Side-chain substitutions in a minibinder against a putative metallo-hydrolase

The target was a putative enzyme with a metallo-hydrolase/oxidoreductase domain.

Target sequence: MQYNIIPVTPFHQNCSIIWCEVTHEAVLVDPGGESDKLRSEIDKLGVKVNKILLTHGHFDHVGSAMELREYYKIPIIGPNKADQSLLDNLSVQCRILDIDLPNNSTTAVIPDVWLEDGDTVQVGREVFDILHCPGHSPGHIVFWNKIRKFMVMGDVLFKRSIGRTDLPGGNIAVLINSIKTKLFPLGDDILFLPGHGSSSTLGYERLNNIYITHAIS

Starting binder sequence: MSEEEKILAARYRYFRQVYRVYEALKENGEEDDGPETDIRKEFTDEVLEEQYRNAKKFLAEHGEKYAKLFQ

Here is the predicted structure of the unmutated complex.
Amino acid sequence: MQYNIIPVTPFHQNCSIIWCEVTHEAVLVDPGGESDKLRSEIDKLGVKVNKILLTHGHFDHVGSAMELREYYKIPIIGPNKADQSLLDNLSVQCRILDIDLPNNSTTAVIPDVWLEDGDTVQVGREVFDILHCPGHSPGHIVFWNKIRKFMVMGDVLFKRSIGRTDLPGGNIAVLINSIKTKLFPLGDDILFLPGHGSSSTLGYERLNNIYITHAIS
Amino acid sequence: MSEEEKILAARYRYFRQVYRVYEALKENGEEDDGPETDIRKEFTDEVLEEQYRNAKKFLAEHGEKYAKLFQ
């Protein structure tokens, strides 16, 4: 398994390309914007993108999803259906932040498949288990490759931080519960790609993340 | 509440957080041993500064109204 991280948008959102080394089949995770940049990076890799995966419904993770779905003729898979109202209302999200919509006309994202806790997704021969980890958003999911000890985290957990919970649908107590009960028990040596910033491991964050260690259990 | 009132209430919560983060950054400097807020992970310094200016303007114009609603 290989991956590249491609930061996109003014929000420095980590879009990723993940592929199977054997089949060269790939997924595009959280294509938040800059579709021309993303297509150029896919062309350079020479991989076959066959799915778009979404961790959650915030606009900076989904902004190019409908455009790239049409361009590649591939399905949008995820997140959990609890994020449907976020995906239906990208313009409302931008109005809350008092920013203009990007000059493309994407105001909604319509997944082809919603994902549930315990579902699986394949990337060639690579298998990802789905964990529903609400709190940052109600429909937030995480993609976990058990064999590779690798996780696509989205905005649940960051290096030395956690996802914000002050936007509509956010809940700090729910987020902390997701991290402590669903993620940390999986093992300390799991590397994760966050939606923003640098990679980390579950073990480093369990021991050193003050948003977790100082949270009242 | 109307849909417009819900949007403005959410904007108040967002800008209140931006304001608090930027004020803490000014007092504590670039990096310290204290907790980082999650909003710093989402913005470059330039974007955060612009959002701080927008937050100050919004809170000056509307902050008292919404502070009473969301105590």

All structures and effects described here were computed, and none was measured by experiment.

In round 1, following D38Q, the binder was predicted to bind more weakly. D38, in the binder's loop, had rested against target G163 and R164 and hydrogen bonded to the R164 backbone. The glutamine variant could not be placed reliably on the target. A short, acidic side chain may have suited this spot beside an arginine better than a longer, neutral one. The starting design remained the parent sequence.

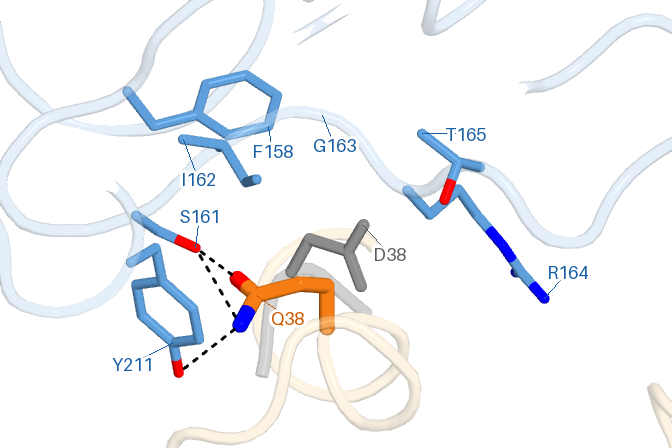
D38Q with target F158, S161 to T165 and Y211, showing the old side chain in gray, the new one in orange and target residues in blue. The close-ups each come from a single predicted structure, whose polar contacts are dashed; the text counts only contacts that most of the models share.

In round 2, the computed effect of R11I on binding was strongly negative. From the binder's first helix, R11 had formed a salt bridge with target D98, hydrogen bonded to the backbone of R95 and packed against I96 and D98. Isoleucine can supply neither polar interaction, which probably explains why no dependable binding mode emerged. R11 was kept.

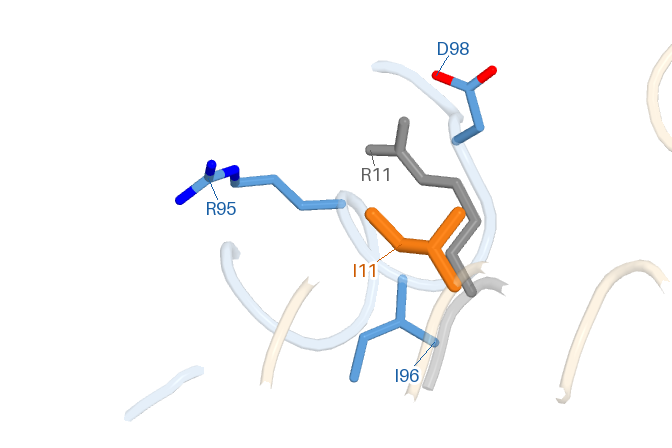
R11I, with the variant superimposed on the parent's pose, beside target R95, I96 and D98.

The R13S variant of round 3 was modelled as a weaker binder than the parent sequence and was dropped. R13, also in the binder's first helix, had only grazed target D166, and the variant's position on the target was uncertain. So light a contact explains little, though serine may have been too short to reach that target loop.

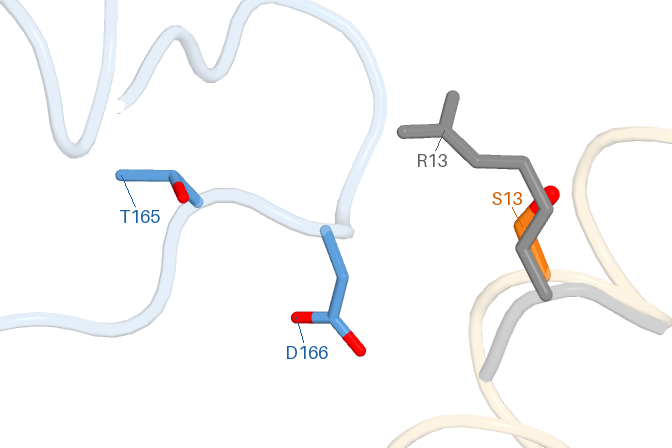
R13S, overlaid on the parent's pose, near target T165 and D166.

Round 4 tested D33I, which the prediction suggested may well bind more tightly than the parent sequence. Neither side chain made a lasting target contact from this binder loop position, so there was no direct explanation. Elsewhere, binder R13 now packed against target D166, and swapping a charge for a hydrophobic group may have changed how the binder settled. D33I was carried forward.

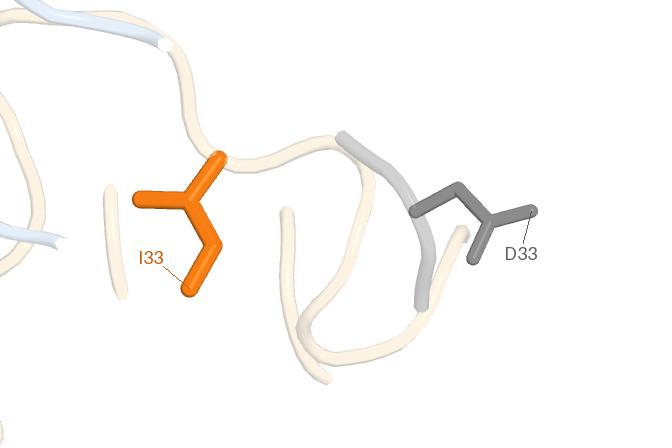
D33I, with the earlier binder superimposed on the new pose and no target residue near enough to draw.

In round 5, F15L was predicted to strongly disfavor complex formation. F15, in the binder's first helix, had lain against target D98, and the leucine variant found no well-defined placement. Both residues are hydrophobic, so the size and flat face of the ring were presumably what mattered. The parent sequence kept F15.

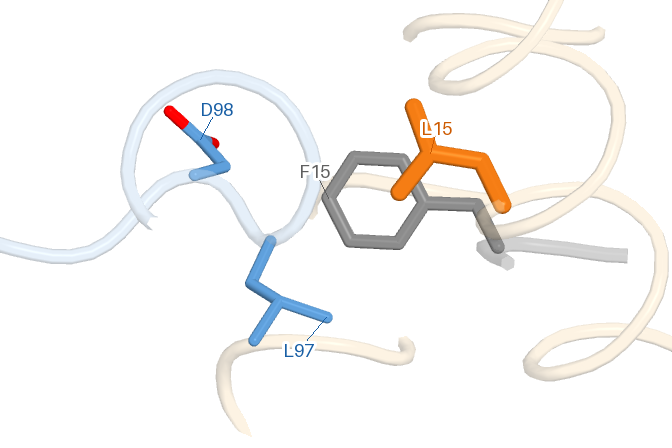
F15L next to target L97 and D98.

Following V47K in round 6, the binder was expected to bind far more weakly, and the substitution was discarded. V47, in the binder's second helix, had packed against target P10. No trustworthy complex was obtained with lysine, whose long, charged side chain was probably a poor partner for the nonpolar proline ring.

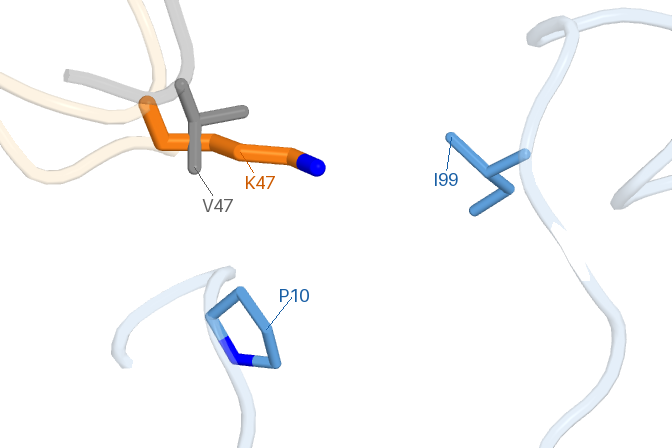
V47K with target P10 and I99.

In round 7, the modelled effect of F43Y was strongly negative. Binder loop residue F43 had packed against target F11. Tyrosine kept that contact and added a hydrogen bond to target R164, so the contacts alone did not account for the loss. Perhaps the hydroxyl crowded the site or was costly to strip of water. An extra hydrogen bond was no guarantee of improvement, and the parent sequence was unchanged.

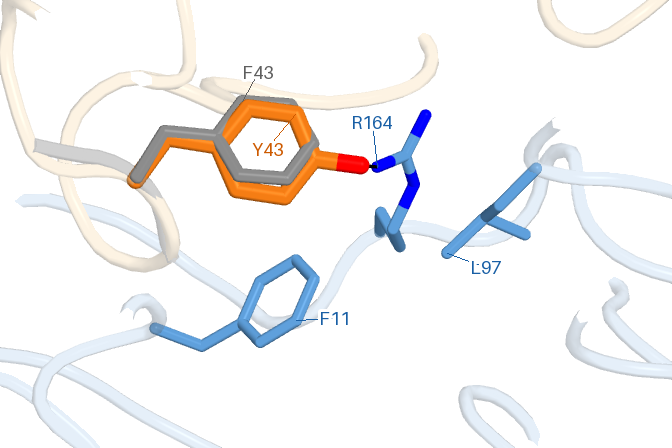
F43Y among target F11, L97 and R164.

The D38P variant of round 8 was predicted to be a much weaker binder than the parent sequence and was set aside. By then binder D38 only brushed target S161 and Y211, so there was little direct contact to lose, yet the variant had no reliable pose. Proline restricts the backbone and removes both its amide hydrogen and the aspartate's charge. Together with D38Q, this suggested that aspartate helped the loop hold a suitable shape.

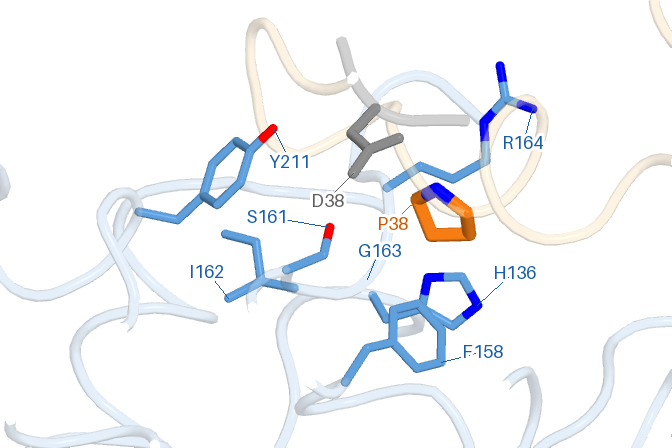
D38P, overlaid on the parent's pose, with target residues including S161, R164 and Y211.

Round 9 tested E42V, which was computed to bind far less tightly than the parent sequence. Binder loop residue E42 had packed against target R164 and H196 and formed a salt bridge with R164, while lying close to the like charge of target D155. Valine removed that possible repulsion but gave no convincing complex. The reach and charge of glutamate apparently outweighed the drawback, and E42 stayed.

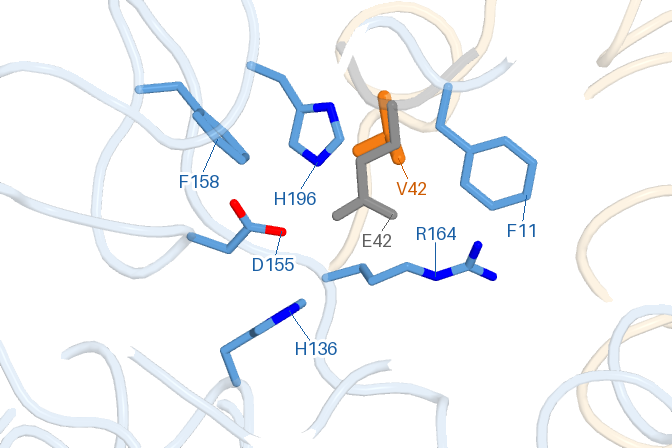
E42V with target residues including D155, R164 and H196.

In round 10, T44M was predicted to disfavor complex formation by a wide margin. T44, in the binder's loop, had sat against target H12, whereas the methionine variant could not be positioned with confidence. The longer side chain may not have fitted, and it lacked threonine's hydroxyl. T44 was retained.

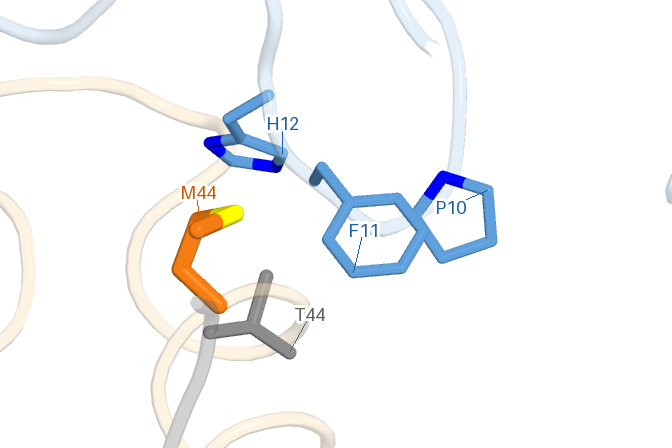
T44M, superimposed on the parent's pose, beside target P10, F11 and H12.

Following E42M in round 11, predicted binding was much weaker, so the parent sequence stood. Methionine has roughly the reach to pack against target R164 and H196 as binder E42 did, but it cannot form the salt bridge, and no clear binding mode appeared. With both a short and a long hydrophobic replacement faring badly, the carboxylate seemed to be the important feature in this polar site.

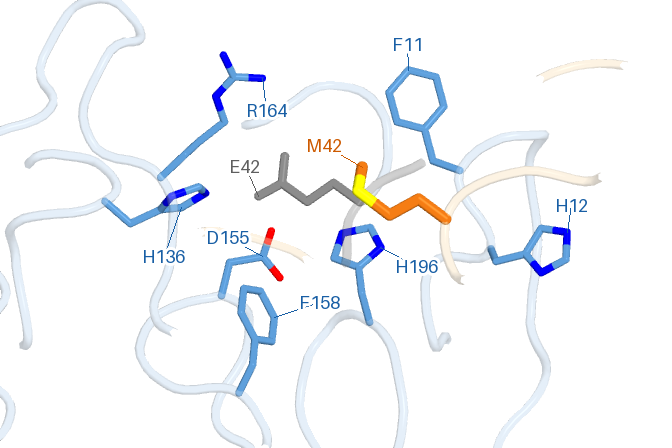
E42M with target residues including H136, D155, R164 and H196.

In round 12, the computed effect of F43L on binding was positive. Leucine packed against target F11 as phenylalanine had, but its neighbors in the binder loop changed their contacts. Binder D38 gained a hydrogen bond to target Y211, binder T44 gained one to the backbone of target P10, and binder E42 traded its salt bridge with target R164 for a hydrogen bond to that residue's backbone. A smaller nonpolar side chain may have let the loop seat better, which would also fit the poor result with the larger tyrosine. F43L joined D33I in the parent sequence.

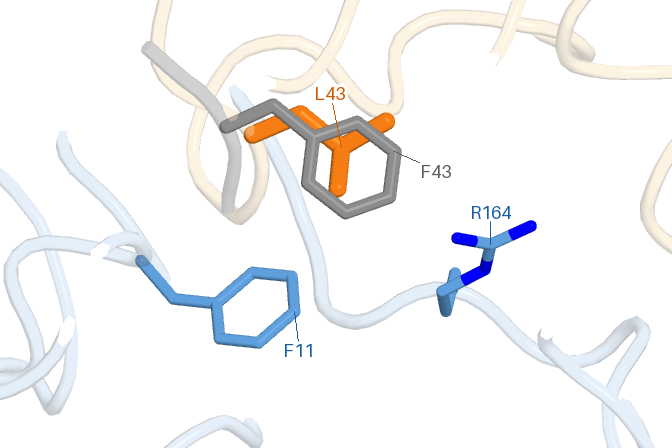
F43L with target F11 and R164.

The N54K variant of round 13 was modelled as a stronger binder than the parent sequence. N54, in the binder's second helix, had scarcely reached target D98, while lysine packed against it and hydrogen bonded to its backbone. The extra length probably bridged the gap, and a positive charge would suit the neighborhood of an aspartate. The gain came even though binder D38 lost its hydrogen bond to target Y211, and binder E42 lost its packing against target F158 and its hydrogen bond to the R164 backbone. N54K was carried forward.

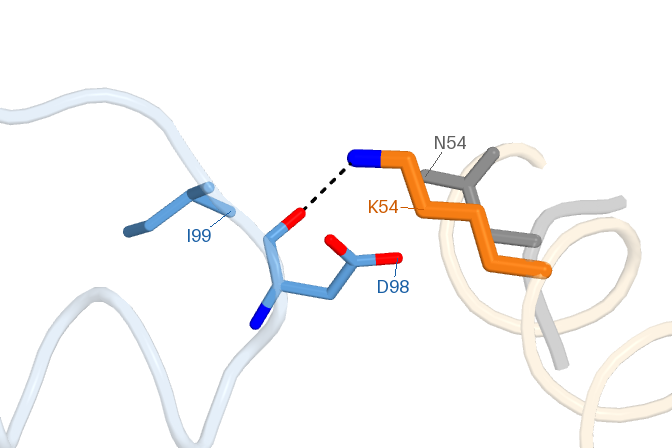
N54K beside target D98 and I99.

Round 14 tested D32P, which by prediction may well bind about as tightly as the parent sequence. Binder loop residue D32 had no persistent target contact, and proline only skimmed target Y211. This peripheral position seemed to tolerate a proline, unlike position 38, but the substitution was not adopted.

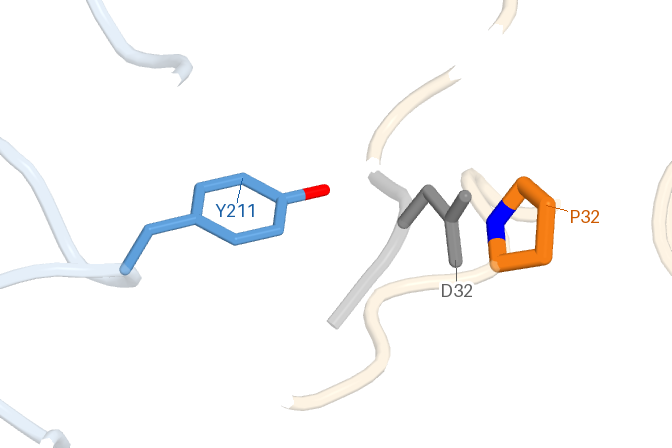
D32P near target Y211.

In round 15, R13N was predicted to leave complex formation essentially unaffected. Binder R13 had by now been packing against target D166 and hydrogen bonding to the T165 backbone, and asparagine bonded to the D166 backbone instead. A positive charge therefore appeared dispensable if a polar group could reach this target loop. Serine may have fallen short, although it was tested in an earlier parent sequence. R13 was kept.

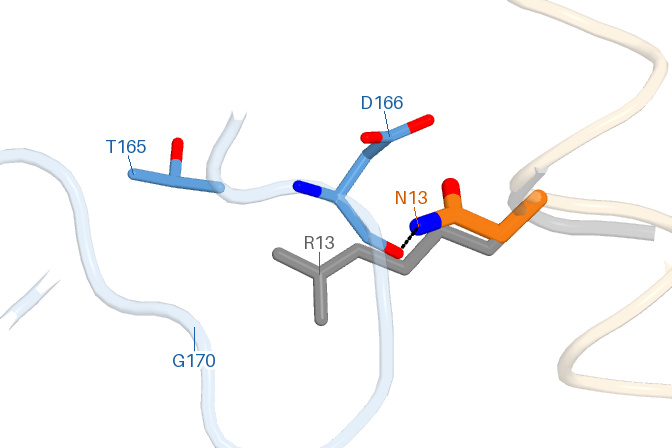
R13N with target T165, D166 and G170.

Following V47A in round 16, the binder was expected to bind more weakly. Alanine made only glancing contact with target P10, where valine had packed. The binder loop also changed its contacts, with D32 meeting target I210, P35 meeting target I162 and I172, and T37 leaving target R164, but this evidently did not compensate. Taken with V47K, the result suggested a need for a nonpolar side chain big enough to meet the proline, and V47 stayed.

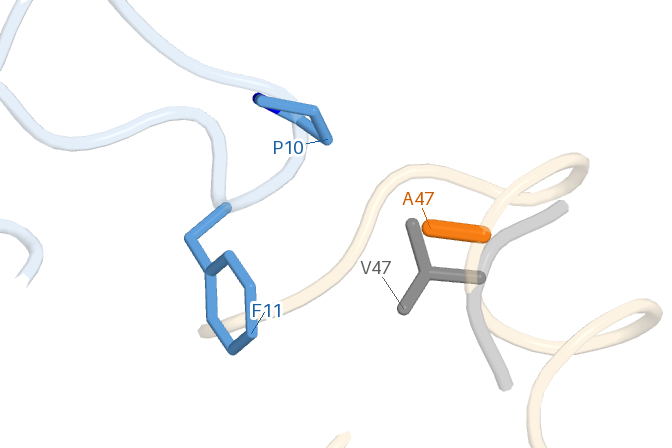
V47A beside target P10 and F11.

The best design overall carried D33I, F43L and N54K. It was predicted to bind far better than the starting design, with a confidently modelled interface.

Final binder sequence: MSEEEKILAARYRYFRQVYRVYEALKENGEEDIGPETDIRKELTDEVLEEQYRKAKKFLAEHGEKYAKLFQ

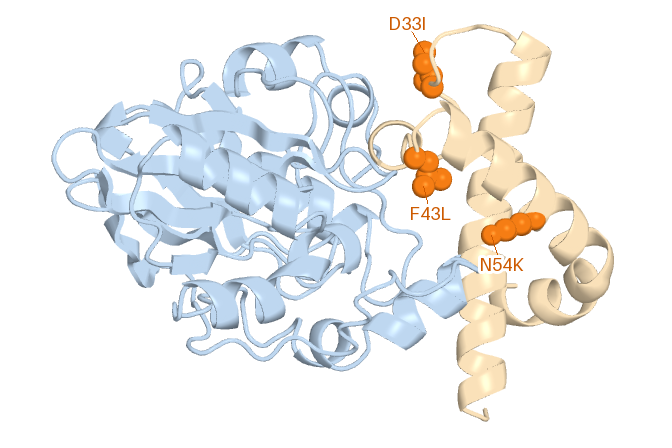
The whole final complex, with the target in pale blue, the binder in pale orange and the side chains that differ from the start as orange spheres.

Overall, the predictions favored a binder that engaged the target's R95 to D98 stretch from both helices, with arginine at binder position 11 for the salt bridge, an aromatic ring at 15 and lysine at 54 to reach the D98 backbone. Binder I7, A10 and Y14 added packing nearby but were never varied. At binder position 13, either arginine or asparagine served to hydrogen bond to the target backbone around D166.

Against target P10, F11 and H12, the predictions favored modestly sized binder side chains: leucine at 43, threonine at 44 and valine at 47. Elsewhere in the binder loop they favored glutamate at 42 beside target R164 and H196, aspartate at 38, and isoleucine at 33, which lay against target I210 in the final model. The binder changes to avoid were hydrophobic replacements for R11 or E42, serine at 13, leucine at 15, glutamine or proline at 38, tyrosine at 43, methionine at 44, and a charged or undersized residue at 47.